Shaping a minibinder against a Rhizobacter calcium-binding protein

The target, a calcium-binding protein from Rhizobacter sp. Root1221, or possibly one domain of it: MSGGDGNDSQLGGAGSDTLDGNAGNDTLDGGAGNDSLDGGAGNDTYVFGRGSGSDRIFSNDTTVGKLDVVQLGAGIVPADIQLLRASDSLFLTILGTADRLEVYGFFSSDVTSGYRIEQIRFADGTTWDLATIKARALDATDRDDSLT

The starting binder, a helical protein of 94 residues: MNFLQKKIIKDALDFVKKNADKKIFTHEEAPDLMHNMVQFLKKKYKEVSSKFFLKVKVGLFDRVEEEAKKNNGLVSLETLLKFTRKTLIEKFNQ

Structure prediction before any mutation:
């Protein structure tokens, strides 16, 4: 799916989907399957939860003051989430499931690149900011990179 | 391959050649050049879907990551040009 320029909401449904929000404040939900997501420029929200499968975010958003967010689905709490670093990517896994989200290049340039996301939000309102995301990913990983 | 596809490949290779400021790139630098090339193509070829170009970008990033793993974190300009051509041809055939 391609949203064009404007605030878009895209749902891929089942199957392996490719969603591109382009410019604007977009909400992208790949649904089930293994999806590739690029919110583009603007403040974008990536929906992820149980049943989402293996998704990948490929956003390089250099917008000054941007706020890109992973929004987790209902019933997911902090204890359900493992964050890991592998190479320059951030990986978010929902424990006990096969659901996995890659944020490509998140750690590039010491987490100052356009590949970063700024927040992970839980349905109950709990929010992990960038500093929390970095700390949890680096602690849990014990710097166990497969490459770099 | 049709005329449009060949033109896209030529433009992609020309962009990479013109906008590369060195012959060797780190694994952090190479994706930026590839991203900028894809953005250029998206702007020039609006009749081609954004979805196609995102698939090209994903394929390029995977190739860069794989190459960097086996080459001490480095990717040459020559290799980036090869990946650009190969990835575009591959995605046109899907």
């Amino acid at each position: 799916m391609s949203g064009g320029d404007g605030n878009d909401s895209q749902l891929g449904g089942a199957g392996s989907d490719t969603l591109d929000g382009n410019a604007g404040n977009d909400t992208l939900d790949g649904g089930a399957g293994n999806d590739s997501l690029d919110g583009g420029a603007g403040n974008d929200t990536y929906v992820f939860g149980r049943g989402s499968g293996s998704d990948r975010i490929f956003s390089n958003d250099t917008t000054v003051g941007k706020l890109d967010v992973v929004q987790l689905g209902a019933g997911i709490v902090p204890a359900d989430i493992q964050l890991l670093r592998a190479s320059d990517s951030l990986f978010l896994t929902i424990l006990g499931t096969a659901d996995r989200l890659e944020v490509y290049g998140f750690f590039s340039s010491d987490v100052t690149s356009g590949y970063r996301i700024e927040q992970i939000r839980f349905a109950d309102g709990t929010t992990w900011d960038l500093a929390t995301i970095k700390a949890r990913a680096l602690d849990a990983t014990d710097r166990d990179d497969s490459l770099t | 391959m049709n005329f449009l596809q060949k033109k896209i490949i030529k433009d992609a290779l020309d962009f990479v050649k013109k906008n590369a400021d060195k012959k060797i790139f780190t694994h952090e630098e190479a994706p930026d050049l590839m991203h900028n090339m894809v953005q250029f193509l998206k702007k020039k070829y609006k009749e081609v879907s954004s979805k196609f170009f995102l698939k090209v970008k994903v394929g390029l990033f995977d190739r860069v990551e794989e190459e960097a793993k086996k080459n001490n974190g480095l990717v040459s300009l020559e290799t980036l040009l090869k990946f650009t051509r190969k990835t575009l041809i591959e995605k046109f055939n899907q």

The site spans the target's strands and adjoining loops. The strands contribute Thr18, Asp20, Asp38, Arg56 and Glu102, among others, while the loops supply Asn22, Phe58, Asn60, Asp88, Tyr104 and Tyr115. The binder meets this surface with its second and third helices. All structures and binding outcomes here are computational estimates, and none has been measured.

Each variant is compared with the baseline, the best design up to that point. Substitutions are always in the binder.

Q: Histidine 35, in the binder's second helix, rests against the target's Asn60. Is changing histidine 35 to asparagine expected to make the design bind less well?

A: Yes, weaker binding is predicted, and the baseline stays. The variant cannot be placed on the target with confidence, so its contacts are unknown. The smaller asparagine may fail to replace the flat packing surface of the histidine ring.

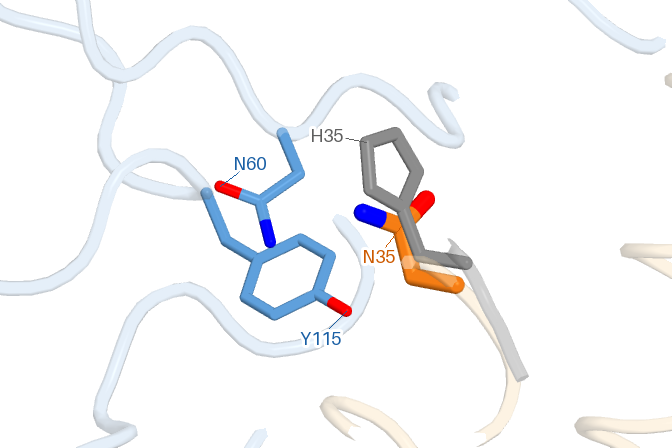
Histidine 35 to asparagine near target Asn60 and Tyr115, with the old side chain in gray, the new in orange and target residues in blue. Each close-up shows one of several predicted models, with close polar atoms joined by dashes; the text counts only contacts that most of the models share.

Q: Phenylalanine 61, in the third helix, lies against the target's aromatic Phe58, Tyr104 and Tyr115. Does changing phenylalanine 61 to tyrosine outperform the baseline?

A: Yes, it is predicted to bind better and becomes the baseline. The tyrosine still packs against target Phe58 and Tyr104, though not Tyr115 in this model. Its hydroxyl may suit the polar surroundings while the ring preserves aromatic packing, but no new contact accounts for the gain.

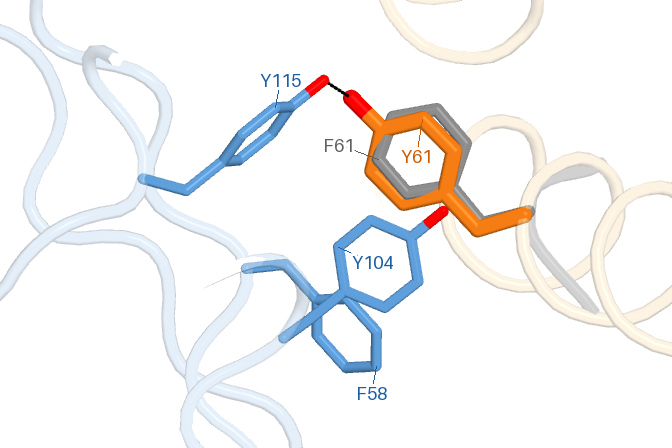
Phenylalanine 61 to tyrosine, with target Phe58, Tyr104 and Tyr115.

Q: Lysine 42, in the second helix, forms a salt bridge with target Asp20 and a hydrogen bond with target Asn22. What is the expected effect of lysine 42 to isoleucine?

A: It is expected to diminish binding greatly, and it is dropped. No reliable bound arrangement emerges. Isoleucine has neither a charge nor a side-chain hydrogen-bond donor, so the likely cost is the loss of both polar links.

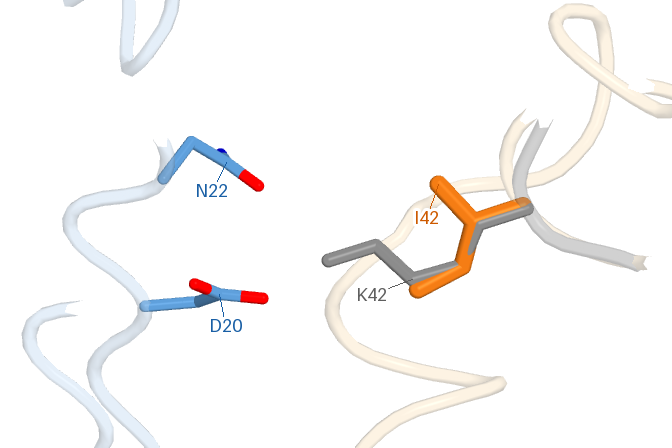
Lysine 42 to isoleucine, laid onto the earlier design's pose, with target Asp20 and Asn22.

Q: Valine 58, in the third helix, sits against the target's Phe58. What does valine 58 to threonine do to the interaction?

A: It loosens the predicted interaction severely, so valine stays. The modelled placement is too uncertain to read contacts from. Threonine is nearly the same shape but trades a methyl for a hydroxyl, which suggests that the target's ring needs a nonpolar partner here.

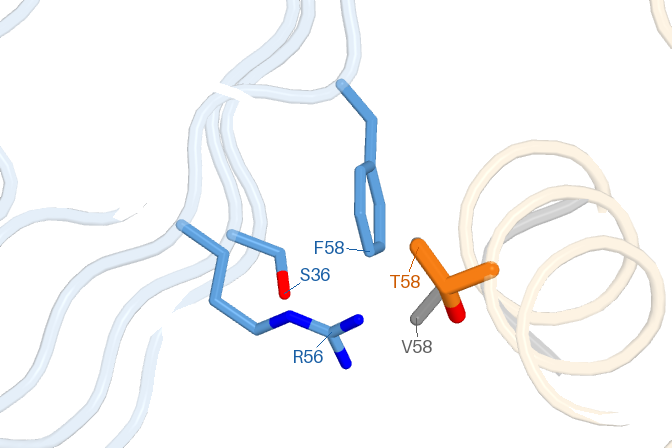
Valine 58 to threonine, with target Ser36, Arg56 and Phe58.

Q: Phenylalanine 15, in the first helix, has no consistent contact with the target. What's the binding verdict on phenylalanine 15 to tryptophan?

A: Favorable: stronger binding is predicted, and tryptophan is carried forward. It makes no consistent target contact either, but the binder's Glu28 gains a hydrogen bond to the backbone of target Ser109. The larger ring may adjust how the helices sit together, although that indirect explanation is tentative.

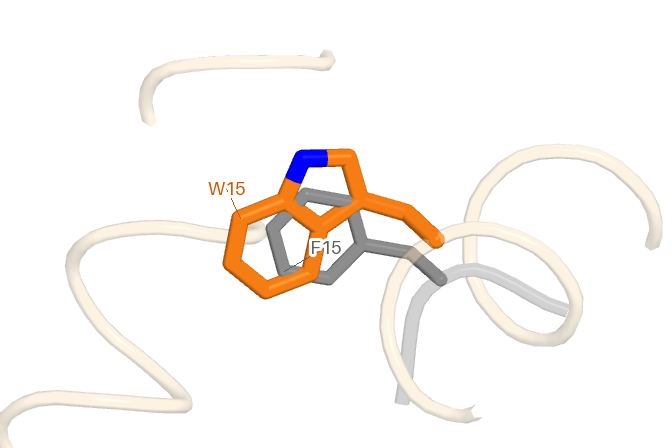
Phenylalanine 15 to tryptophan, with no target residue close enough to draw.

Q: Glutamate 28, in the second helix, touches target Ser108, bonds to the Ser109 backbone and lies near the like-charged Asp88. Lysine 51, in the third, leans on target Thr18. Is a variant with glutamate 28 to histidine and lysine 51 to arginine expected to bind less well than the baseline?

A: Yes, weaker binding is expected, and neither is kept. Binder His28 hydrogen-bonds to target Asp88, but the glutamate's serine contacts disappear, as does binder His27's bond to Asp88. Binder Arg51 still rests on target Thr18. The new bond may merely displace an existing one, though the loss cannot be assigned to either substitution alone.

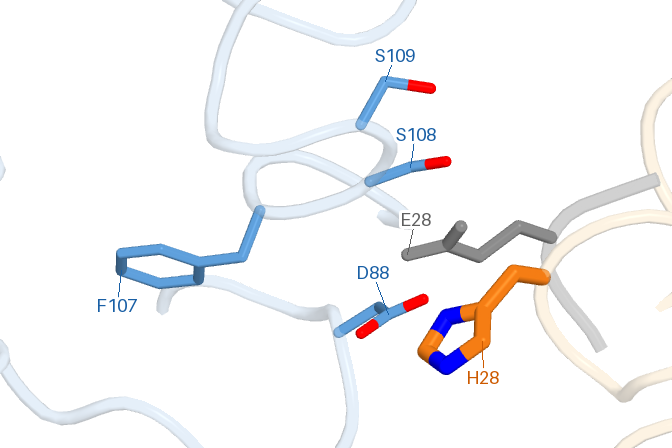
Glutamate 28 to histidine, with target Asp88, Phe107, Ser108 and Ser109.

Q: Glutamate 65, in the third helix, sits close to the target's Glu102, also negatively charged. Does glutamate 65 to arginine outperform the baseline?

A: Yes, it outperforms in the prediction and becomes the baseline. The arginine forms a salt bridge with target Glu102, hydrogen-bonds to Ser89 and packs against Tyr104. Turning repulsion into attraction probably explains the gain, and evidently outweighs having the target's positive Arg56 nearby.

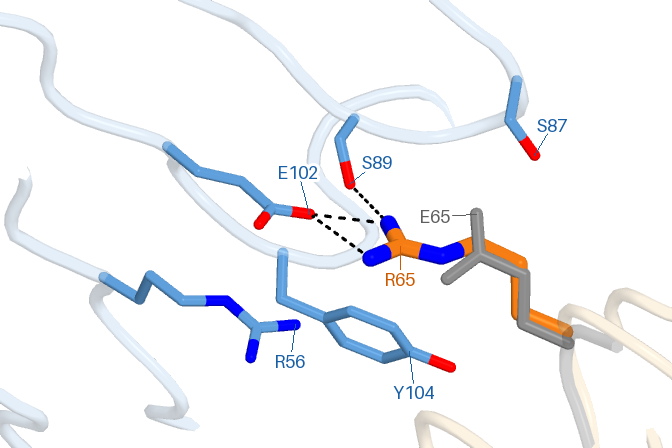
Glutamate 65 to arginine, with target Arg56, Ser89, Glu102 and Tyr104.

Q: Glutamate 28 still lies near target Asp88 and contacts Ser108 and the Ser109 backbone. What is the expected effect of glutamate 28 to methionine?

A: It is expected to diminish binding, so the baseline holds. Methionine packs against target Asp88, Ser108 and Tyr115 and removes the charge repulsion, but gives up the bond to Ser109. In this setting, the added packing seems too little to repay that loss.

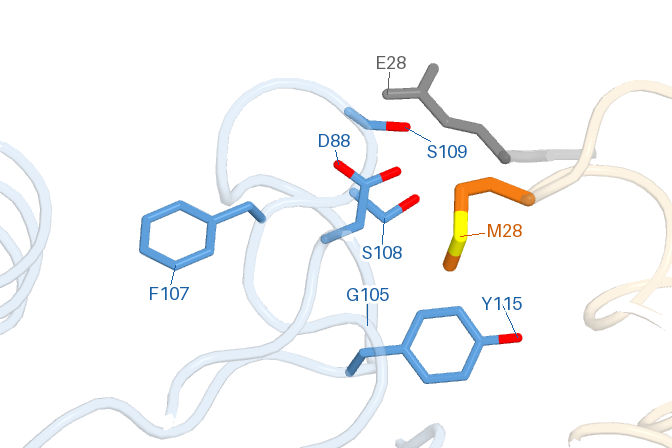
Glutamate 28 to methionine, with target Asp88, Ser108, Ser109 and Tyr115.

Q: Lysine 46, in the loop between the second and third helices, makes no lasting target contact. What does lysine 46 to isoleucine do to the interaction?

A: Nothing notable; the predicted interaction holds, and the baseline is unchanged. Isoleucine does not engage the target either, which probably explains why losing the charge matters so little.

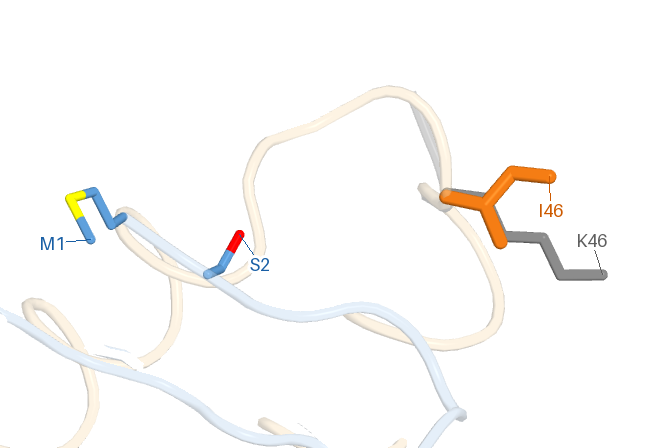
Lysine 46 to isoleucine, with target Met1 and Ser2.

Q: Proline 31, in the second helix, only grazes target Tyr104 and Tyr115. What's the binding verdict on proline 31 to alanine?

A: Unfavorable: weaker binding is predicted, and the variant is set aside. Alanine also just brushes the tyrosines, but the surrounding contacts shift. Binder His27 moves its hydrogen bond from target Asp88 to Tyr104, and the backbone of binder Tyr61 also bonds to Tyr104. Binder Glu28 gains a bond to target Ser109 and is no longer near Asp88. These changes look helpful and do not explain the decline.

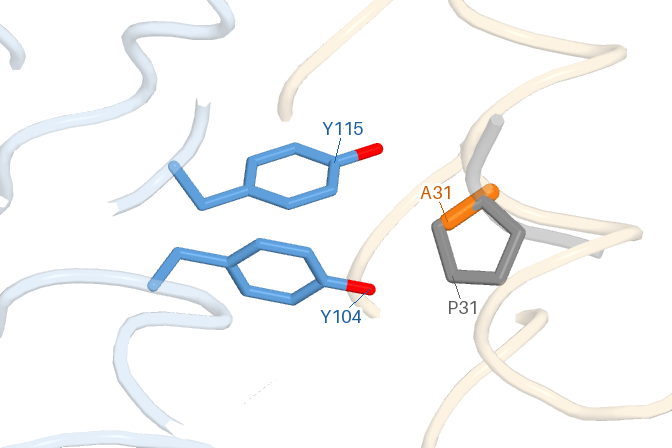
Proline 31 to alanine, with target Tyr104 and Tyr115.

Q: In the baseline, glutamate 28 contacts target Ser108 and Ser109 beside Asp88, and proline 31 skims target Tyr104 and Tyr115. Is a variant combining glutamate 28 to methionine with proline 31 to alanine expected to bind less well?

A: No; better binding is predicted, and both enter the baseline. Binder Met28 packs against target Asp88, Gly105, Ser108 and Tyr115, while binder Ala31 now settles on Tyr104. Binder His27 leaves target Asp88 to bond with and pack against Tyr104, and binder Asp32 loses a hydrogen bond to target Asn60.

Each substitution alone is predicted to weaken the same baseline, so the benefit belongs to the pair. Perhaps removing the rigid proline lets the helix shift, while methionine fills the space that the new position offers.

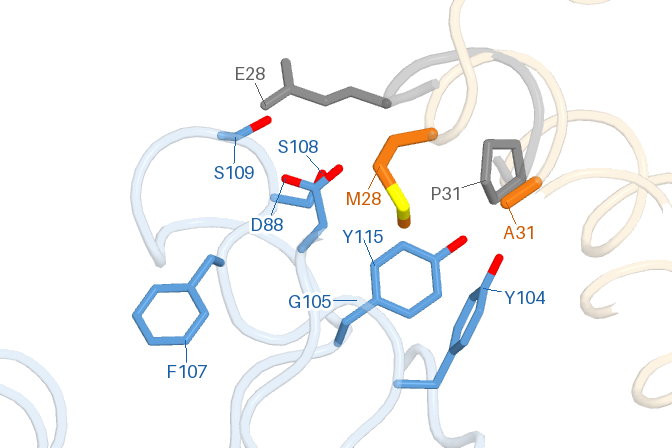
Glutamate 28 to methionine and proline 31 to alanine, with target Asp88, Tyr104, Gly105, Ser108 and Tyr115.

Q: Aspartate 14, in the first helix, and lysine 86, in the fourth, have no regular target contacts. Does aspartate 14 to lysine with lysine 86 to isoleucine outperform the baseline?

A: No, they are predicted to perform alike, and the pair is not adopted. Neither new side chain engages the target, so these charge changes probably lie too far away to matter.

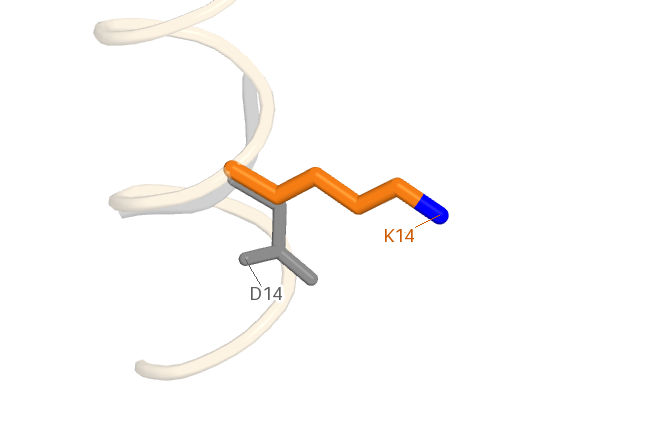
Aspartate 14 to lysine, with no target residue within drawing range.

Q: Aspartate 14 remains clear of the target in the baseline. What is the expected effect of aspartate 14 to lysine by itself?

A: It is expected to have no real effect, and aspartate stays. The lysine again finds no target partner. This also argues against two opposing effects having cancelled in the preceding pair.

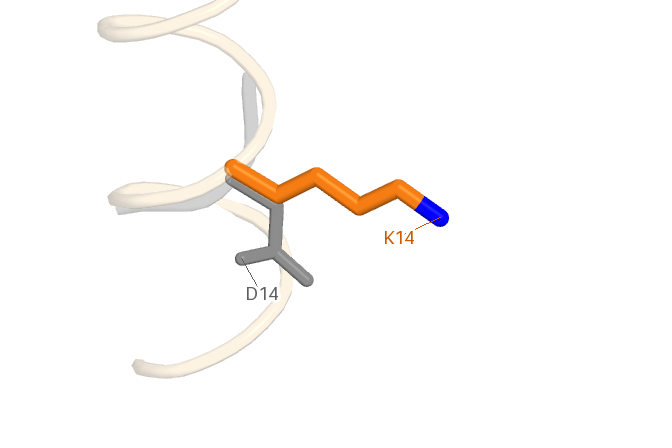
Aspartate 14 to lysine alone, with no target residue near enough to show.

Q: Serine 50, in the third helix, hydrogen-bonds to target Ser2 and Asn22. What does serine 50 to valine do to the interaction?

A: It loosens the modelled interaction, so serine is retained. Valine packs against target Asp20 but makes neither hydrogen bond. Binder Lys42 also loses its bond to target Asn22, and binder His27 its packing on Tyr104. A branched, nonpolar side chain probably disrupts this small polar network.

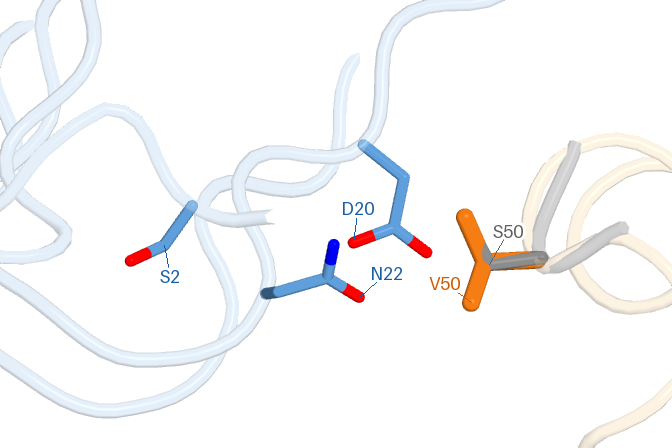
Serine 50 to valine, with target Ser2, Asp20 and Asn22.

Q: Lysine 7, in the first helix, and glutamate 47, in the loop before the third, lack stable target contacts. What's the binding verdict on lysine 7 to arginine with glutamate 47 to lysine?

A: Indifferent: no real change is predicted, and neither is carried forward. Both replacements stay out of steady contact, consistent with positions that contribute little to the interface.

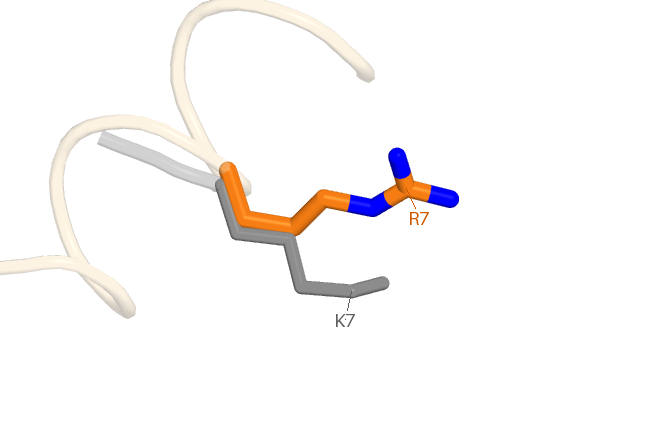
Lysine 7 to arginine, with no target residue close enough to appear.

The best design overall is predicted to bind far better than the start, with a confidently modelled interface. It carries phenylalanine 15 to tryptophan, glutamate 28 to methionine, proline 31 to alanine, phenylalanine 61 to tyrosine and glutamate 65 to arginine.

Its sequence is: MNFLQKKIIKDALDWVKKNADKKIFTHMEAADLMHNMVQFLKKKYKEVSSKFFLKVKVGLYDRVREEAKKNNGLVSLETLLKFTRKTLIEKFNQ

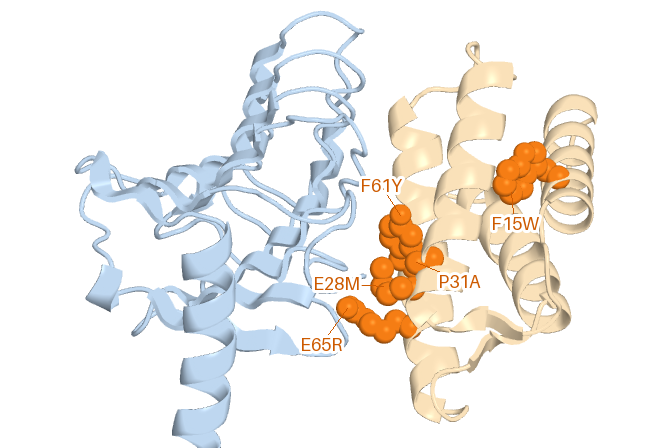
The whole final complex, with the target in pale blue, the binder in pale orange and side chains that differ from the start as orange spheres.

The predictions favor a binder that gives this target's aromatic residues close packing partners: nonpolar Val58 against target Phe58, and Tyr61 against target Phe58 and Tyr104. Around target Tyr104 and Tyr115, they favor the binder's flexible Met28 and small Ala31, but only together. Binder His35 is preferred over asparagine beside target Asn60, and Trp15 appears to help indirectly.

The polar parts of the site call for complementary side chains: positive Lys42 for target Asp20, positive Arg65 for target Glu102, and a small hydrogen-bonding Ser50 for target Ser2 and Asn22. The binder's Lys57 and Asp62 also form salt bridges, with target Asp38 and Arg56 respectively, though neither is varied here.

The predictions argue against nonpolar replacements at binder positions 42 and 50, a hydroxyl at 58 and a negative charge at 65. The charge changes tried away from the interface offer no expected gain.